User: A loop tyrosine, with an isoleucine beside it, sits at the heart of this site on a UbiD family decarboxylase. How does my 70-residue minibinder meet it?

The target sequence: MTAPDGYQPIPYDAKGLRGLPARIVGELPLEYDLPEDIKDVVIADDEPNIYSELAVYIPGHPDRQSAVSYDALEVQGWHQPG

The starting binder: MRLFERFREPLAEEGFSDEELEEMIRLIRAALNGTATGEDRRRMARLYRRMKKRARRIFRELVPAVAAAQ

This is the structural model for those sequences.
């Protein structure tokens, strides 16, 4: 089910996402804190917030994070743990 | 004061129906109680992404109000 470039949609019960590269494939949130032209991110935390958003950051800049809906992200190199 | 009555008019001004407010409350309760299904999480994501700035502010006030009412 993996796309040719290794990116796939994030399932609603995904685990083991932390530290994986991802790309933004949907609309950016109104409160997006990263430069708007940046679509390649790293997933900072497996646990979505109450709004179903995942924390992300620009590679190399984990101290500056934003939140993106999990259904607006595709993750690279992910396999469901266990 | 009932949660529904407090939030009904502000959300109606933002275009959300009474039925949608009932769904918002249900989704928040499921998230707070740890019983949200994958479908509940999808519904929350879609709902929140479509809200404009004022609606999001109102929705963020609704979350602690639901928590306090439990």
């Amino acid at each position: 089910m993996t796309a040719p470039d290794g990116y796939q949609p994030i399932p609603y019960d995904a685990k083991g996402l932390r530290g994986l590269p991802a790309r933004i494939v949907g609309e950016l949130p109104l409160e997006y804190d990263l430069p708007e032209d940046i679509k390649d991110v790293v997933i900072a935390d497996d646990e979505p917030n109450i709004y179903s958003e995942l924390a992300v950051y620009i590679p190399g800049h984990p101290d500056r994070q934003s939140a993106v809906s999990y259904d607006a992200l595709e993750v690279q190199g992910w396999h469901q743990p266990g | 004061m009932r949660l529904f009555e407090r939030f009904r008019e502000p959300l109606a001004e933002e275009g959300f129906s009474d039925e949608e407010l009932e769904e918002m409350i249900r989704l928040i309760r499921a998230a707070l109680n740890g019983t949200a299904t994958g479908e509940d999480r999808r519904r929350m994501a879609r709902l929140y992404r479509r809200m404009k700035k004022r609606a999001r502010r109102i929705f963020r006030e609704l979350v602690p109000a639901v928590a306090a009412a439990q």

Advisor: All structures and binding effects discussed here are predictions, and none is a measurement. That tyrosine is the target's Tyr51, surrounded by binder residues Met44, Tyr48 and Phe59. The binder's Ala31, Leu32 and Val63 cover target Ile50, while its Arg49 and Arg60 form salt bridges with target Asp71 and Glu31, respectively.

User: What happens with methionine in place of Ala31 and leucine in place of Arg41 in the binder?

Advisor: The variant ranks far lower than the start. Ala31 in helix 2 originally touches target Ile50, and Arg41 in helix 3 has a backbone hydrogen bond to target Ser52. The variant has no reliable pose, and either mutation could be responsible.

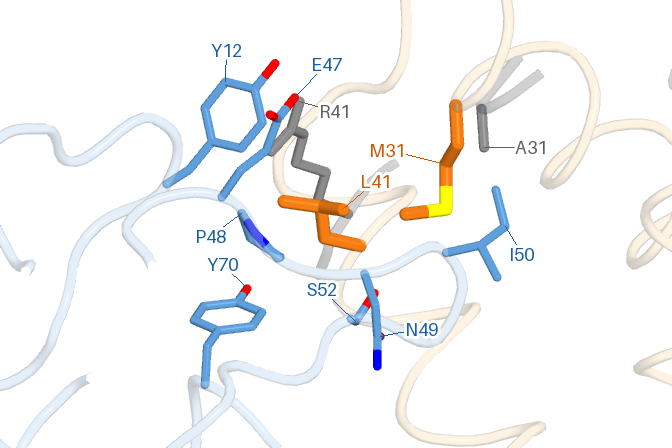
Methionine in place of Ala31 and leucine in place of Arg41, with old side chains gray, new ones orange and target residues, including Ile50 and Ser52, blue. Each close-up shows one of several predicted models, with close polar atoms joined by dashes; some don't hold up in repeat predictions, and the text doesn't count them.

User: And threonine in place of Ile28, with arginine in place of Tyr48?

Advisor: This pair is predicted to weaken binding. Ile28 in helix 2 has no steady target contact, whereas Tyr48 in helix 3 lies against target Tyr51 and Glu53. Docking becomes uncertain. Polar threonine might disturb the binder's own packing, but its effect is not isolated.

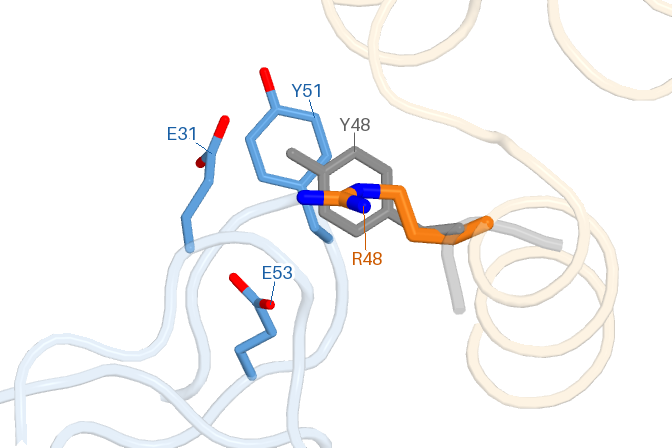
Arginine in place of Tyr48, overlaid on the earlier pose near target Glu31, Tyr51 and Glu53.

User: What about asparagine in place of Arg41, alone?

Advisor: It underperforms heavily in silico. No dependable pose remains to show the hydrogen bond to target Ser52. Since that bond uses the binder's backbone, arginine's length or charge probably contributes something more.

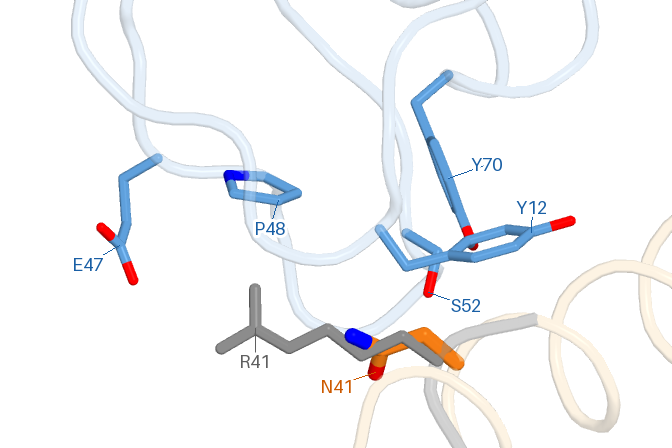
Asparagine in place of Arg41, overlaid on the earlier pose near target Tyr12, Ser52 and Tyr70.

User: How does tyrosine in place of Phe59 fare?

Advisor: It ranks lower. This helix 4 residue keeps its contact with target Tyr51 and adds a hydrogen bond to the backbone of target Ile50. However, the pose shifts: despite new contacts elsewhere, binder Met44 leaves target Tyr51 and binder Arg41 loses target Ser52. Accommodating the hydroxyl may cost more than its bond returns.

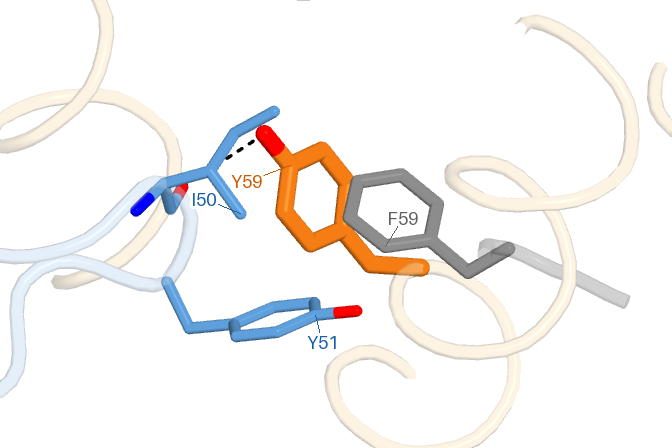
Tyrosine in place of Phe59, beside target Ile50 and Tyr51.

User: Phenylalanine in place of Arg42?

Advisor: The predicted effect is negative. Arg42 in helix 3 only grazes target Tyr70, yet with phenylalanine the binder cannot be placed confidently. So faint a contact does not explain the result.

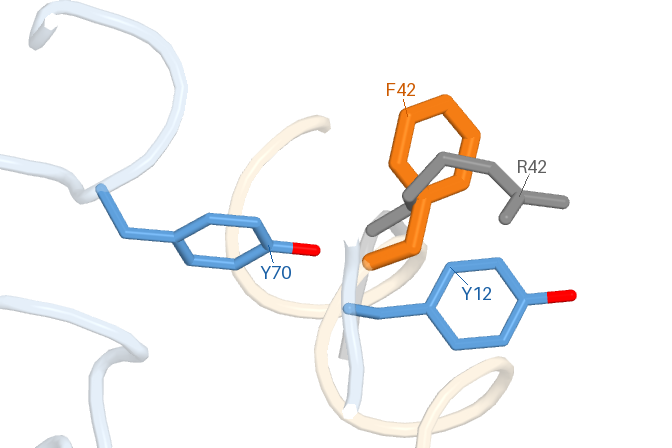
Phenylalanine in place of Arg42, with target Tyr12 and Tyr70.

User: What does leucine in place of Ala45 do?

Advisor: It is predicted to impair binding severely. Ala45 in helix 3 rests against target Tyr70, and the variant finds no convincing pose. A space that suits a methyl group is probably too tight for leucine.

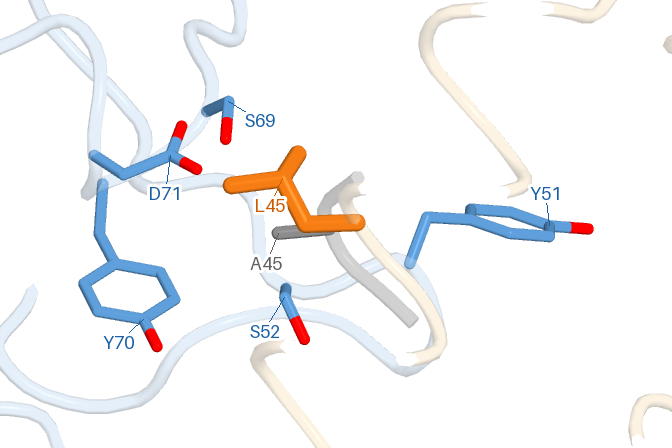
Leucine in place of Ala45, overlaid on the earlier pose near target Ser69, Tyr70 and Asp71.

User: Suppose aspartate in place of Glu22 accompanies arginine in place of Tyr48.

Advisor: That ranks about level with the start, which remains the current lead. Position 22 in helix 2 has no lasting target contact either way. Arg48 keeps tyrosine's partners, reaches target Pro29 and forms a salt bridge with target Glu53. Elsewhere, binder Ala31 loses target Ile50 and binder Arg41 loses target Ser52, so gains and losses may cancel.

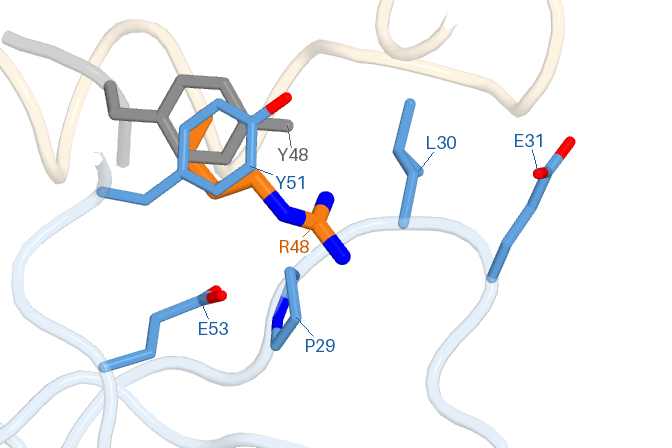
Arginine in place of Tyr48, near target Pro29, Tyr51 and Glu53.

User: And isoleucine in place of Arg46?

Advisor: It ranks higher and becomes the current lead. Arg46 in helix 3 merely brushes target Asp71, and isoleucine makes no steady contact, so the benefit looks indirect. The helix may settle differently: binder Arg41 gains a hydrogen bond to the backbone of target Tyr12 and touches target Pro48, while binder Ala45 also reaches Tyr12.

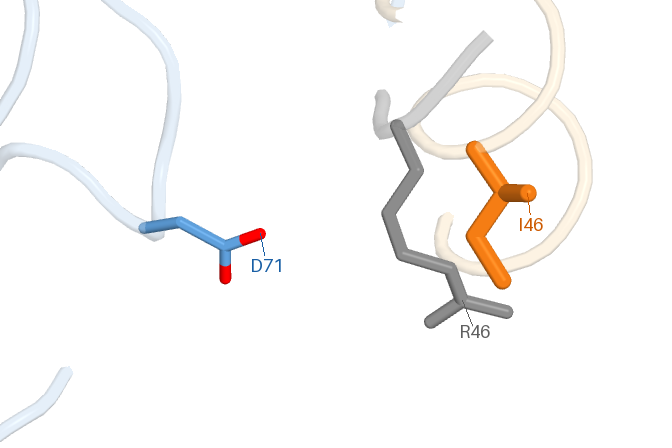
Isoleucine in place of Arg46, with target Asp71.

User: On that background, what about arginine in place of Tyr48 and methionine in place of Phe59?

Advisor: Together they are predicted to strengthen binding, and both carry forward. Both positions still touch target Tyr51, and Arg48 adds a salt bridge to target Glu53. Arginine can lay its long chain against a ring while its tip pairs with an acid, and flexible methionine may adapt alongside. This variant cannot divide the credit.

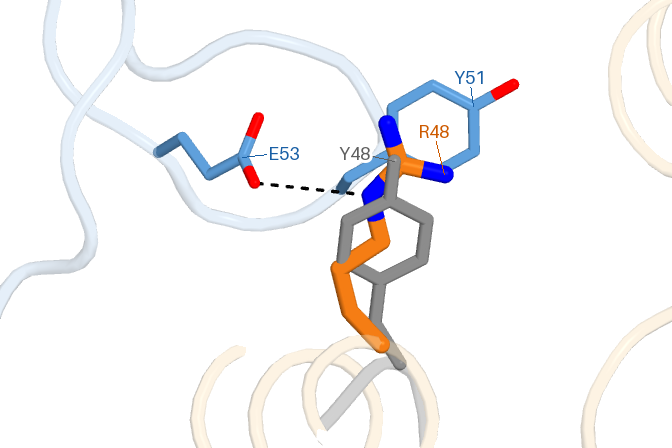
Arginine in place of Tyr48, beside target Tyr51 and Glu53.

User: How about phenylalanine in place of Lys53?

Advisor: It underperforms the current lead in silico. Lys53 in helix 4 hardly reaches target Leu30, whereas phenylalanine lies against both Leu30 and Glu31. Trading a positive charge for a nonpolar ring beside that acid may outweigh the added packing.

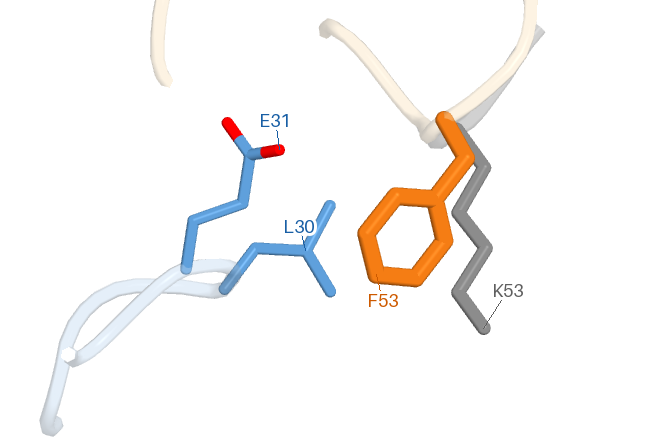
Phenylalanine in place of Lys53, with target Leu30 and Glu31.

User: Leucine in place of Ala31?

Advisor: The predicted effect is strongly negative. Leucine still touches target Ile50, but binder Arg41 loses its hydrogen bond to target Tyr12, salt bridge to Glu47 and contact with Pro48. The extra bulk plausibly wedges the neighbouring surfaces apart.

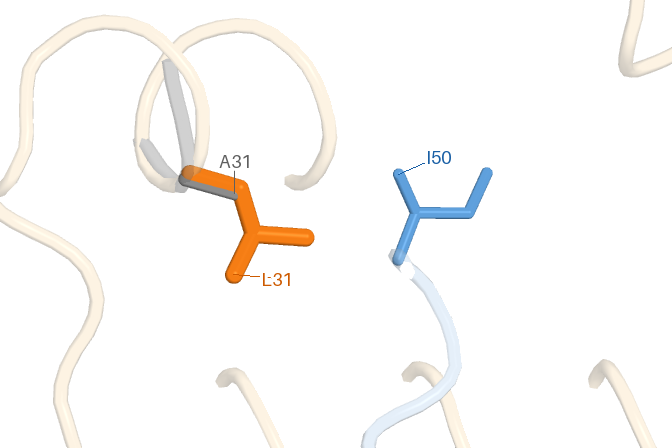
Leucine in place of Ala31 beside target Ile50, with the old binder overlaid on the new pose.

User: What comes of histidine in place of Arg42?

Advisor: It is predicted to improve binding and joins the current lead. Arg42, by now resting on target Tyr12, gives way to a ring that touches and hydrogen-bonds to target Tyr70 and Asp71. Binder Arg49 gains a salt bridge to target Glu27, although binder Arg41 loses its polar links to target Tyr12 and Glu47. Histidine's ring nitrogens may supply what phenylalanine lacks in the earlier design.

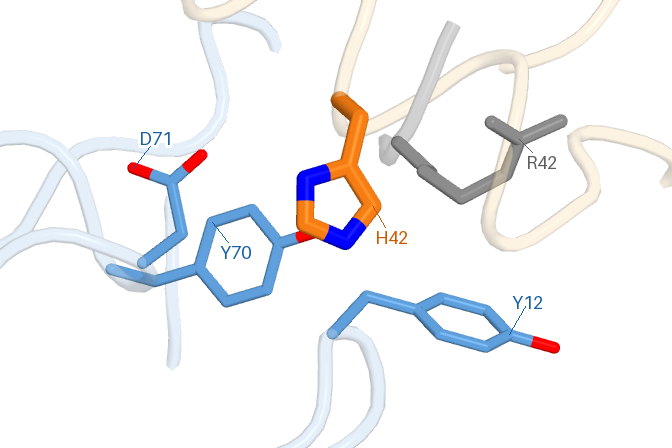
Histidine in place of Arg42, with target Tyr12, Tyr70 and Asp71.

User: And histidine in place of Arg48, plus methionine in place of Val63?

Advisor: This variant ranks far lower. In the current lead, Arg48 and helix 4's Val63 both touch target Tyr51, and Arg48 pairs with target Glu53. Afterwards, no trustworthy pose emerges. Lost charge, added bulk or both could be the cause.

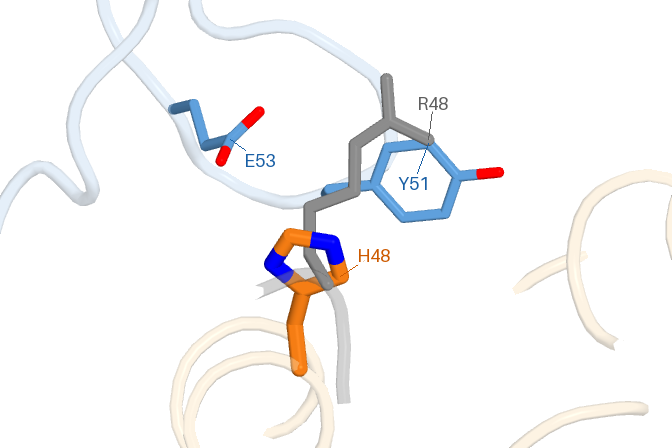
Histidine in place of Arg48, with target Tyr51 and Glu53.

User: What about phenylalanine in place of Met44?

Advisor: It is predicted to weaken binding greatly. Met44 in helix 3 nestles against target Tyr51, and the variant's placement is uncertain. A rigid ring may not fit where a slender chain does.

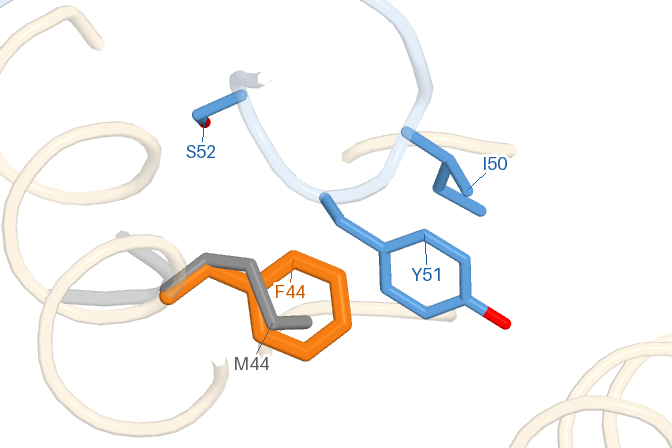
Phenylalanine in place of Met44, overlaid on the earlier pose near target Ile50, Tyr51 and Ser52.

User: And lysine in place of Met44?

Advisor: It also ranks far lower, again without a reliable pose against target Tyr51. Lysine is slender, but its charge is costly to bury. Together, these variants suggest that both shape and nonpolar character matter here.

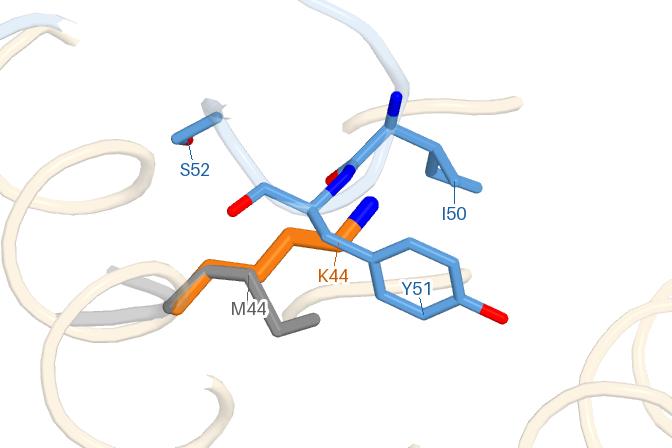
Lysine in place of Met44, overlaid on the earlier pose near target Ile50, Tyr51 and Ser52.

User: What happens with tyrosine in place of Arg48, restoring the original residue?

Advisor: It underperforms by a wide margin in silico. Tyrosine still touches target Tyr51 and Glu53 but cannot form the salt bridge, and binder Arg49 loses target Glu27 and Pro29. This single mutation isolates Arg48's value in the current lead, which probably comes from charge pairing and from positioning its neighbour.

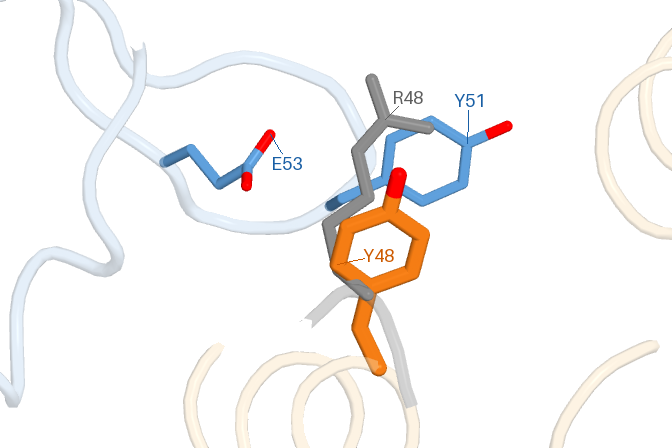
Tyrosine in place of Arg48, beside target Tyr51 and Glu53.

User: Which design ranks highest overall?

Advisor: It carries histidine in place of Arg42, isoleucine in place of Arg46, arginine in place of Tyr48 and methionine in place of Phe59. It ranks far higher than the start, with a confidently predicted interface.

Its sequence: MRLFERFREPLAEEGFSDEELEEMIRLIRAALNGTATGEDRHRMAILRRRMKKRARRIMRELVPAVAAAQ

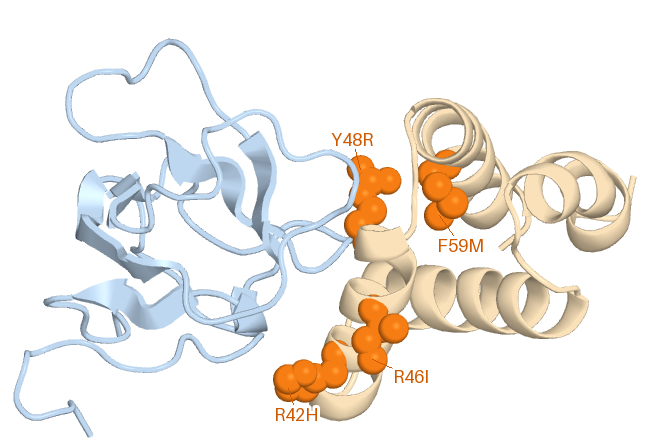
The whole final complex, with the target pale blue, the binder pale orange and side chains that differ from the start as orange spheres.

User: So what does this target want from a binder?

Advisor: The predictions favor a close nonpolar fit around the target's loop, with binder Ala31 and Leu32 on target Ile50, and binder Met44, Met59 and Val63 on target Tyr51.

Around that patch, they favor positive and hydrogen-bonding side chains. Binder Arg48 and Arg56 pair with target Glu53, binder Arg49 with target Glu27 and Asp71, and binder His42 with target Tyr70 and Asp71. They also favor keeping the binder's long Arg41 and Lys53, and placing isoleucine at 46, apparently for indirect reasons.

On the binder, they argue against enlarging Ala31 or Ala45, a ring or charge at 44, a hydroxyl at 59, phenylalanine at 42 or 53, and giving up Arg48. A new contact can leave predicted binding worse when established ones are lost with it.